# Nanobody design against a bacterial surface antigen (D15) domain protein

The target is a bacterial surface antigen (D15) domain-containing protein from Bacillota.

Target sequence: MINFIEDVVRFPEALTGGRTISRLFRTYPFRVLSASSVLSGIDYGFSDQEGMFFRTTIDTSAHIISPYEVVVNITYGFRSREFDKRTDATIKYTLFLNQLYWPT

Starting nanobody, numbered sequentially along the chain: EVQLVESGGGLVQPGGSLRLSCVGSGRGFRFLIAGWYRQAPGQEPEFLARIFQYGSTDYADSVKGRFTISRDLAKSTVYLQMDYLKPEDTAVYYCNALDRDLTKAAWGQGTQVTVSS

Here is the predicted structure of the unmutated complex.
Amino acid sequence: MINFIEDVVRFPEALTGGRTISRLFRTYPFRVLSASSVLSGIDYGFSDQEGMFFRTTIDTSAHIISPYEVVVNITYGFRSREFDKRTDATIKYTLFLNQLYWPT
Amino acid sequence: EVQLVESGGGLVQPGGSLRLSCVGSGRGFRFLIAGWYRQAPGQEPEFLARIFQYGSTDYADSVKGRFTISRDLAKSTVYLQMDYLKPEDTAVYYCNALDRDLTKAAWGQGTQVTVSS
């Protein structure tokens, strides 16, 4: 059975080198067979005081950590000339779960 | 490749304490997420404790206040301190850990904990 879950993660600031937020999803009593996450929305910006940036990194990944548990990692990173320049971001993702539809 | 080895299990009296260790092998291995689980015969595995990349922790209600997860990143080791042990804590204890490159967590082989007088 394929289930999907939409979720939103807010980063109050980007740091040089990036920061990762993890979200845990529990499926007990239904075993998870496979999991995948995809970016479904990205909203980031910067003030007119933050100057230029050279690179941003936005990524998501899903990992099965036990038969009933999936973790999604969301990474947002930012590179600029100013180490204290920051942008916030709101990142939406969709988690696709292929799981058994009966309890074990 | 990542391999995990649990140690520290054994026989202990009710009310006693044990400290379990889980050592990750491989140069440069980093725990993004690590956890402890247990399984008694004839039962489903039970989540106990988890530690995340930046140090936050999560505990099952059944062990909160008695069990403490910790780690030493320099030694690639995750610990479970178990206090006030009860006979119902008897089980095989497993660690797992997620490295950045894995799609699934790696699991150890387990260590037996027996709480009995």
């Amino acid at each position: 059975m394929i289930n999907f879950i939409e979720d939103v993660v807010r980063f109050p600031e980007a740091l040089t080198g990036g920061r990762t937020i993890s979200r845990l999803f529990r499926t007990y009593p239904f075993r998870v067979l496979s999991a995948s996450s995809v970016l479904s929305g990205i909203d980031y910006g910067f003030s007119d005081q933050e100057g230029m940036f050279f690179r941003t990194t936005i990524d998501t990944s899903a990992h099965i950590i036990s038969p009933y548990e999936v973790v999604v990692n969301i990474t947002y990173g930012f590179r600029s000339r100013e180490f204290d320049k920051r942008t916030d971001a709101t990142i939406k993702y969709t988690l696709f779960l292929n799981q058994l539809y009966w309890p074990t | 490749e990542v391999q995990l080895v649990e140690s520290g299990g054994g026989l202990v009296q009710p009310g006693g304490s044990l400290r379990l260790s889980c050592v990750g092998s491989g140069r440069g291995f980093r725990f993004l997420i690590a956890g402890w689980y247990r399984q008694a015969p004839g039962q489903e595995p039970e989540f106990l404790a988890r530690i995340f990349q930046y140090g936050s922790t999560d505990y099952a209600d059944s062990v909160k206040g008695r069990f403490t997860i910790s780690r030493d990143l320099a030694k690639s080791t995750v610990y479970l301190q178990m206090d006030y042990l009860k006979p119902e804590d008897t089980a095989v204890y497993y660690c797992n850990a997620l490295d950045r490159d894995l799609t699934k967590a790696a699991w150890g082989q387990g260590t037996q904990v027996t709480v009995s007088s």

All structures and effects here are computed, with each change judged by comparing predicted interfaces rather than by measurement.

## The CDR3 and CDR1 loops

What does T103P do to the starting design, which serves as the first reference? The binder's T103, in CDR3, forms a backbone-to-backbone hydrogen bond with target I64.

The change is predicted to be beneficial, and this design becomes the reference. Proline keeps the bond, evidently through its carbonyl, since it has no amide hydrogen. The contacts alone do not explain the gain, though the loop may simply favor proline's shape over threonine's.

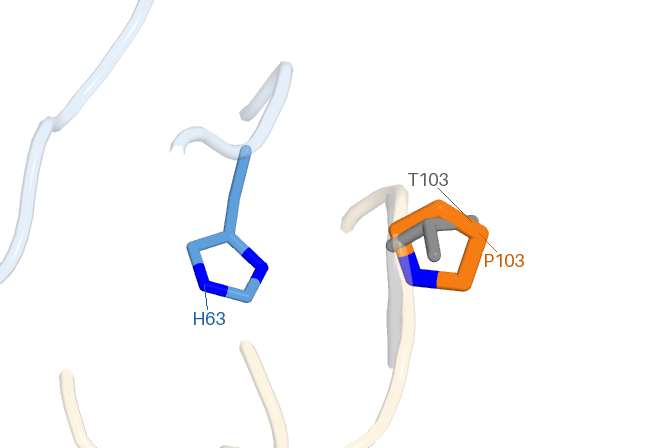
T103P near target H63, with the old side chain in gray, the new one in orange and target residues in blue. Dashes in these pictures mark polar contacts in a single prediction; only those that persist from model to model count as bonds in the text.

How do L32F and L102A fare together? In the binder's CDR1, L32 only grazes target N73, while the backbone of L102 in CDR3 hydrogen bonds to target H63.

Together they are predicted to be beneficial, and both enter the reference. F32 still just brushes N73, and A102 keeps the bond, which needs no long side chain. The contacts offer no clear reason for the gain, and neither change can be credited alone.

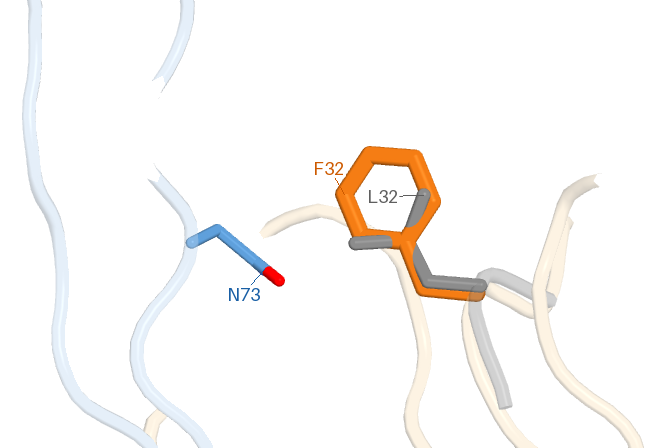
L32F beside target N73.

What follows from enlarging that CDR1 ring with F32W? The binder's F32 makes only glancing contact with target N73.

The effect is predicted to be neutral, so F32 stays. Tryptophan rests against target T20 instead, suggesting room for a larger ring but no particular reward for one.

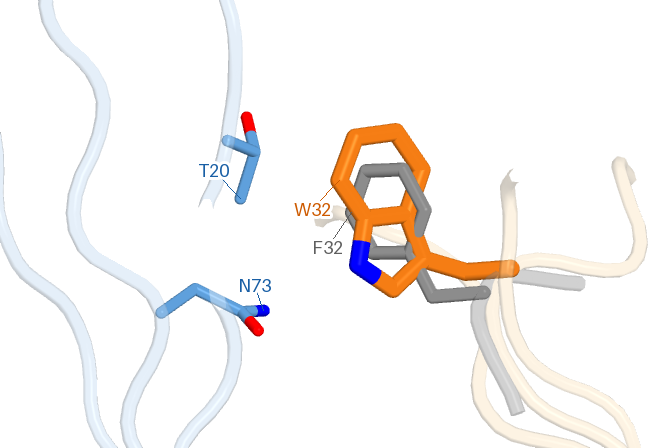
F32W with target T20 and N73.

## Around target I65 and E69

What happens when CDR3 receives N96Y and L98R? The binder's N96 hydrogen bonds to the backbone of target I65, and L98 lies against target H63 and I65.

The pair is predicted to be strongly deleterious and is dropped. The model no longer places the nanobody with confidence. A bulky ring may not fit where asparagine meets the backbone, or a charge may be unwelcome beside nonpolar I65, but these possibilities cannot be separated.

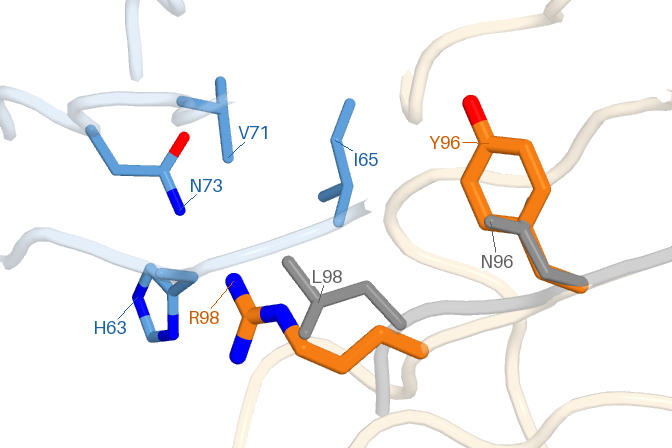
L98R and N96Y, laid onto the reference pose, with target H63, I65, V71 and N73.

What is the effect of R50Q with A105Y? The binder's R50, in CDR2, forms a salt bridge with target E69 and contacts L24 and I65, though it also sits near the like charge of target R26. In CDR3, A105 pairs its backbone with target I64 and nestles against I65.

This design is predicted to be strongly deleterious, leaving the reference unchanged. No reliable binding arrangement emerges. Glutamine cannot form a salt bridge, and tyrosine needs far more space than alanine, so either could be responsible.

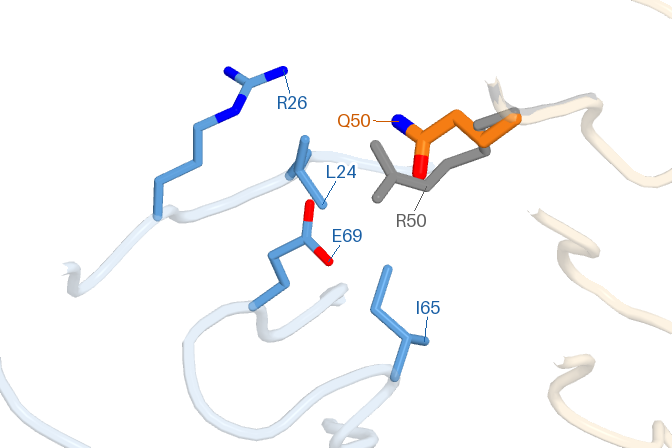
R50Q, laid onto the reference pose, with target L24, R26, I65 and E69.

How does the interface respond to I33T and Y54A? The binder's I33, in CDR1, sits against target V71, and Y54 in CDR2 both covers target T20 and hydrogen bonds to its backbone.

The combination is predicted to be deleterious and is not kept. T33 only skims target I65 and V71, while A54 has no lasting contact. Both changes remove nonpolar surface, a plausible cause, although their shares are unknown.

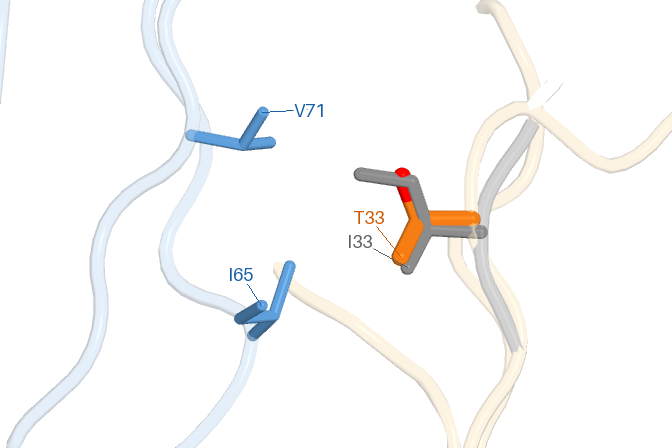
I33T with target I65 and V71.

What about R50W alone? It replaces the binder arginine that pairs with target E69, lies along L24 and I65, and approaches R26.

It is predicted to be strongly deleterious, so R50 remains. The nanobody's position becomes uncertain. Any relief from repulsion by R26 seems outweighed by losing the salt bridge, by forcing a rigid ring into the space of a flexible chain, or by both.

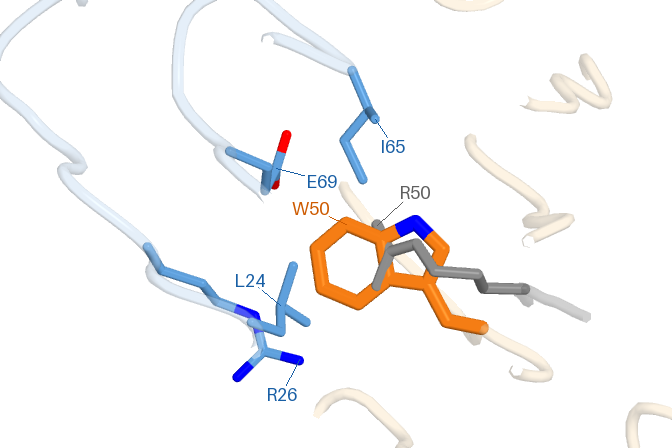
R50W with target L24, R26, I65 and E69.

Where do F32Y and R50M lead? The binder's F32 lightly touches target N73, and R50 supplies the charge opposite target E69.

The two are predicted to be deleterious, and neither is carried forward. Y32 hydrogen bonds to N73 and meets target H63. M50 contacts target L24, I65 and V71, and the binder's framework F47 gains contact with target L24, R26 and E69. However, the salt bridge disappears, along with the hydrogen bonds from binder Y54, A102 and P103. The interface appears to shift, with added packing failing to repay the lost polar contacts.

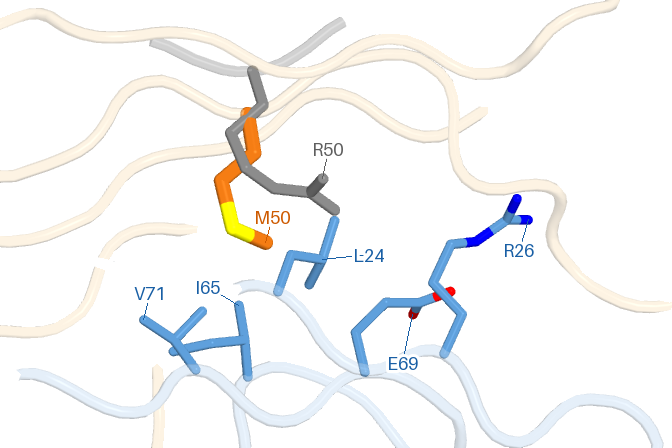
R50M with target L24, R26, I65, E69 and V71.

## The target strand from H63 to S66 and its neighbors

What does A105L do by itself? The binder's A105 shares a backbone hydrogen bond with target I64 and puts its methyl group against I65.

The change is predicted to be strongly deleterious and is discarded. Leucine still touches I65, but the bond to I64 goes, as do the backbone bonds of binder A102 and P103 and the packing of binder Y37 on target E69. The larger side chain probably pries CDR3 away from the target strand.

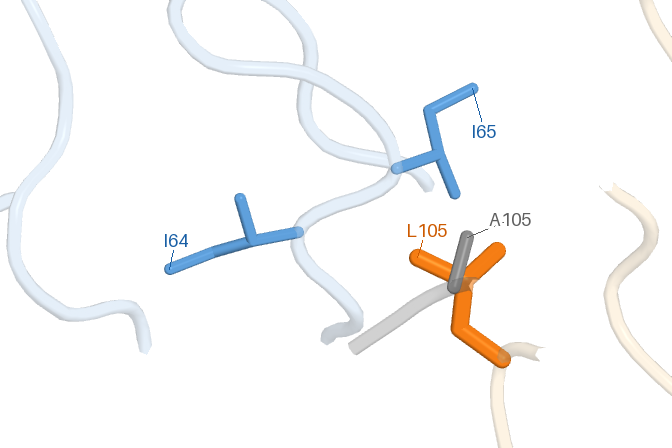
A105L with target I64 and I65.

How does I33Q compare with the reference? The binder's I33 makes a nonpolar contact with target V71.

This substitution is predicted to be deleterious, so isoleucine stays. Glutamine lies against target I65 instead, and binder Y54 picks up contact with target R19. A polar amide is likely a poorer partner for this hydrophobic patch, which also fits the earlier design containing T33.

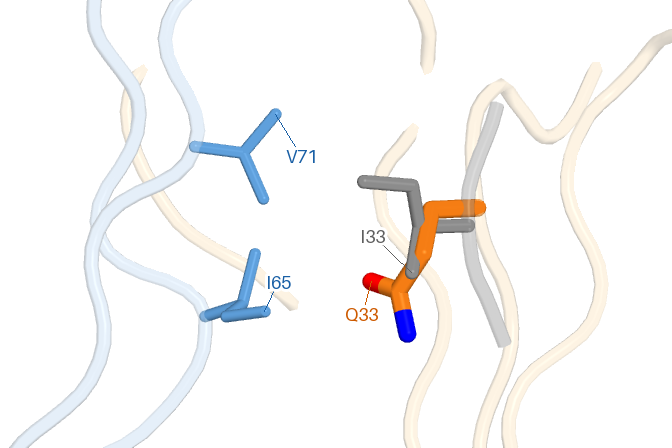
I33Q with target I65 and V71.

What comes of two conservative changes, L98I and A105V? The binder's L98 contacts target H63 and I65, while A105 bonds to the backbone of I64 and also touches I65.

Their joint effect is predicted to be strongly deleterious, and both are left out. No convincing complex is modelled. Both new residues branch next to the backbone, where space may be scarce. Given A105L, valine is a reasonable suspect, but L98I is not cleared.

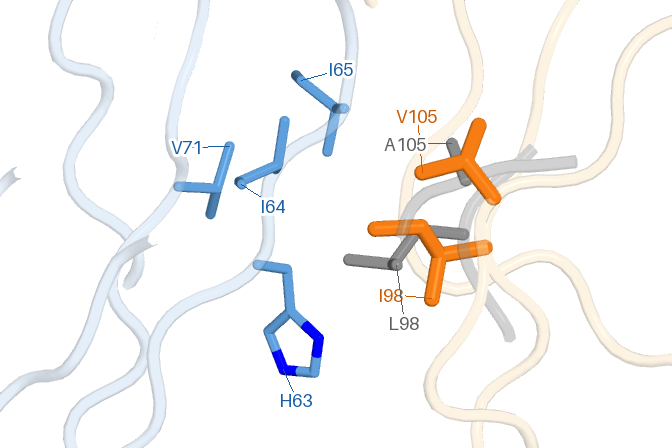
L98I and A105V with target H63, I64, I65 and V71.

What happens with P103H? The binder's P103 holds a backbone hydrogen bond with target I64.

The swap is predicted to be neutral, and the reference keeps proline. H103 bonds through its backbone to target H63 instead. Binder K104 loses contact with target I64, while Y54 gains contact with target R19. These exchanges may cancel, and they suggest that proline's rigidity is not essential here.

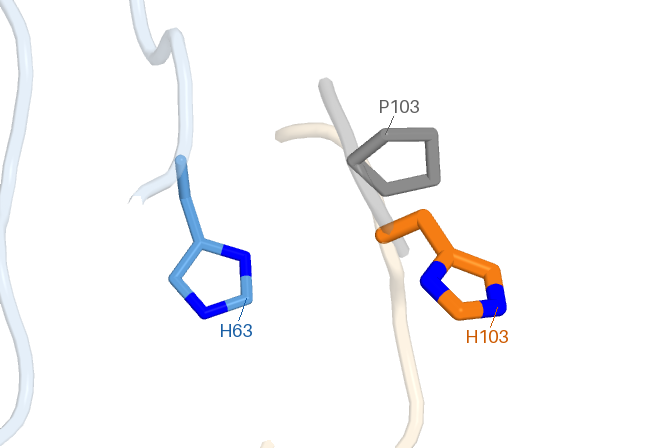
P103H near target H63.

How do F52I and K104P affect the complex? The binder's F52, in CDR2, rests on target S22, and K104 in CDR3 lies against target I64.

This pairing is predicted to be strongly deleterious and is set aside. The model cannot settle on a docking position. Isoleucine removes a flat aromatic face, and proline may distort the stretch of CDR3 that pairs with the target, but neither effect is isolated.

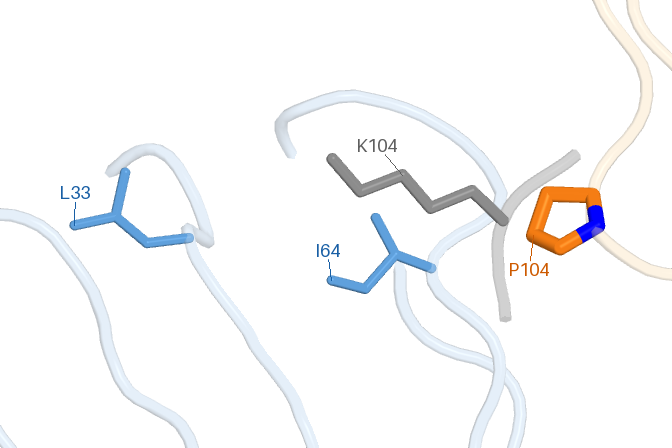
K104P with target L33 and I64.

What does a long, charged side chain do in A105R? The binder's alanine sits against target I65, with its backbone bonded to I64.

Arginine is predicted to be strongly deleterious, so A105 is retained. The binding geometry is left unresolved. Since hydrophobic leucine also fares badly, size is a likelier common cause than charge.

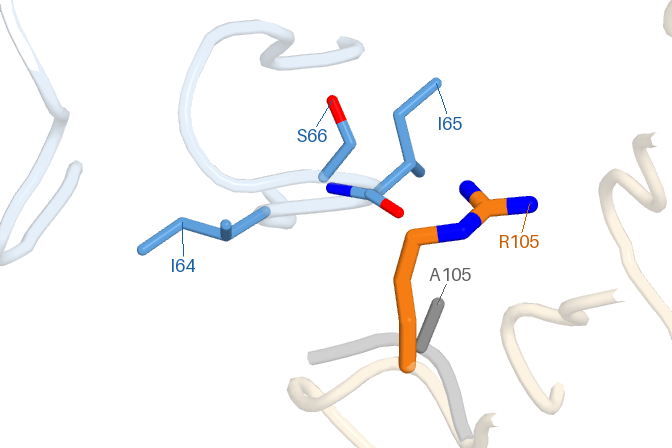
A105R, laid onto the reference pose, with target I64, I65 and S66.

What about L98Y together with A105K? The binder's L98 covers target H63 and I65, and A105 adjoins target I64 and I65.

The design is predicted to be strongly deleterious and goes no further. It yields no trustworthy placement. Crowding at position 105 could account for this, so little can be concluded about tyrosine at 98.

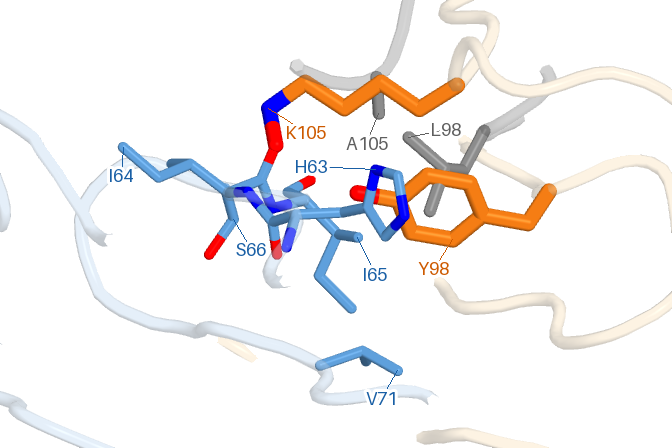
L98Y and A105K with target H63, I64, I65, S66 and V71.

What is the consequence of N96P? The binder's N96 offers a hydrogen bond to the backbone of target I65.

The change is predicted to be deleterious, and asparagine stays. Proline makes only faint contact with I65 and cannot donate a hydrogen bond. That loss is the likely cost, possibly alongside strain at the base of CDR3.

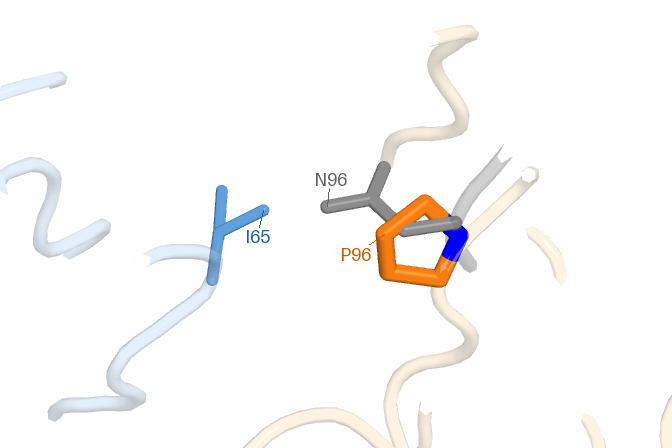
N96P with target I65.

## CDR2 and the target's R19 to R26 stretch

How do R50K and Y54E perform? The binder's R50 pairs with target E69 and contacts L24 and I65, while Y54 packs against target T20 and bonds to its backbone.

The pair is predicted to be strongly deleterious, so the reference stands. Lysine preserves the salt bridge and the L24 contact but loses I65, and glutamate finds no stable partner. Keeping the charge at 50 is therefore not enough in this design. Arginine's shape, tyrosine's contacts or both may matter.

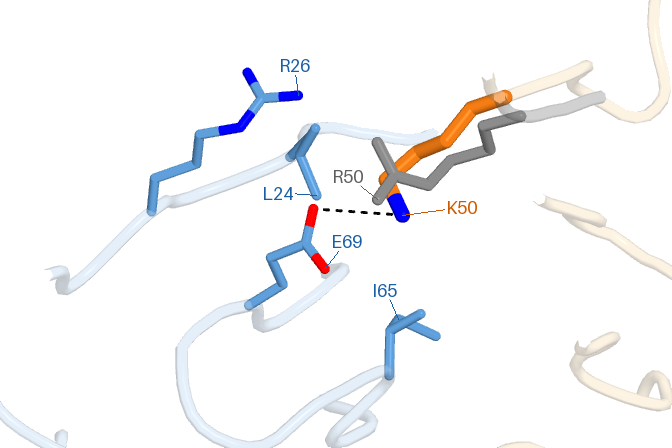
R50K with target L24, R26, I65 and E69.

What does F52P do? The ring of the binder's F52 lies over target S22.

Proline is predicted to be deleterious and is not adopted. It makes no persistent contact, binder I33 loses target V71, and Y54 loses its bond to target T20. The aromatic ring may support its neighbors, or proline may reshape CDR2.

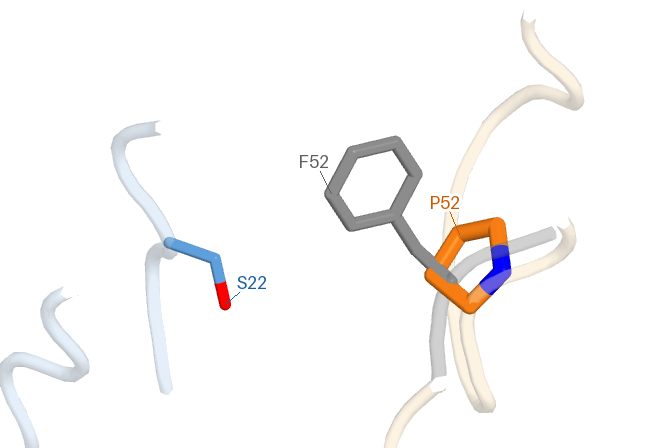
F52P with target S22.

And what does F52W do at the same position? It replaces the binder phenylalanine that contacts target S22.

The change is predicted to be beneficial, and it joins the reference. Tryptophan keeps S22 and also reaches target V71, while binder Y54 gains contact with target R19. Some contacts lapse: binder Y37 no longer packs on target E69, R50 leaves target L24, and D58 loses its salt bridge to target R26. The broader ring, spanning two target strands, probably more than compensates.

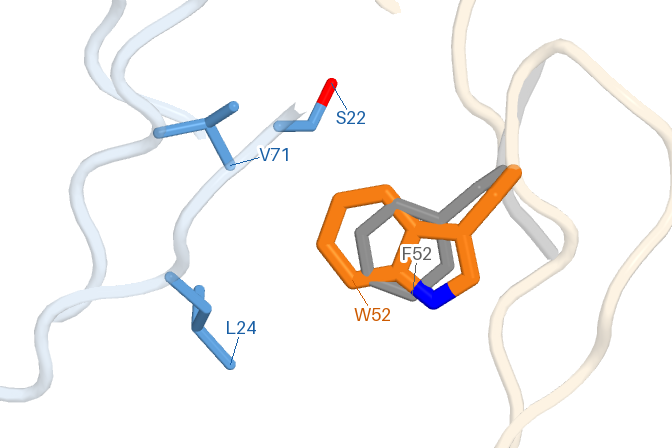
F52W with target S22, L24 and V71.

## What this target wants from a binder

The best design carries L32F, F52W, L102A and T103P. It is predicted to be far better than the start, although its modelled interface is only moderately confident.

Its sequence is: EVQLVESGGGLVQPGGSLRLSCVGSGRGFRFFIAGWYRQAPGQEPEFLARIWQYGSTDYADSVKGRFTISRDLAKSTVYLQMDYLKPEDTAVYYCNALDRDAPKAAWGQGTQVTVSS

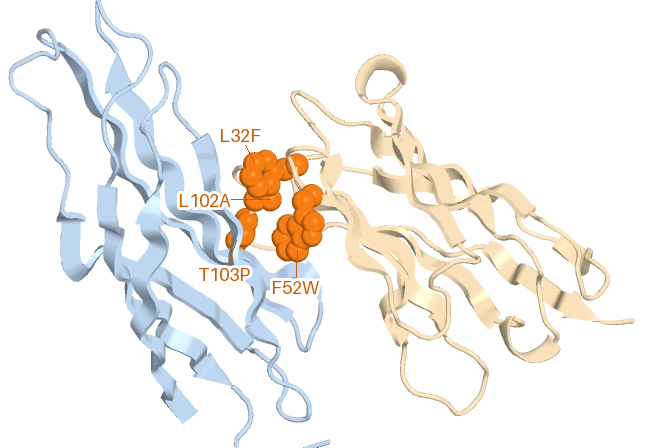
The whole final complex, with the target in pale blue, the binder in pale orange and the side chains that differ from the start as orange spheres.

The predictions favor a CDR3 lying close along target H63 to I65, held by backbone hydrogen bonds from binder positions 102, 103 and 105. They favor alanine at 105, asparagine at 96 for its bond to I65, and proline or histidine at 103. Binder L98 and K104 pack on this strand, though neither is changed in isolation, and framework Y37 and W107 flank target S66.

Elsewhere on the binder, the predictions favor arginine at 50 opposite target E69, hydrophobic isoleucine at 33 against target V71, and a large aromatic at 52 across target S22 and V71. Y54 appears useful at target R19 and T20, on evidence from paired changes only, and position 32 accepts phenylalanine or tryptophan.

They disfavor anything larger than alanine at 105, polar replacements at 33, proline at 52 or 96, and trading the salt bridge at 50 for hydrophobic bulk.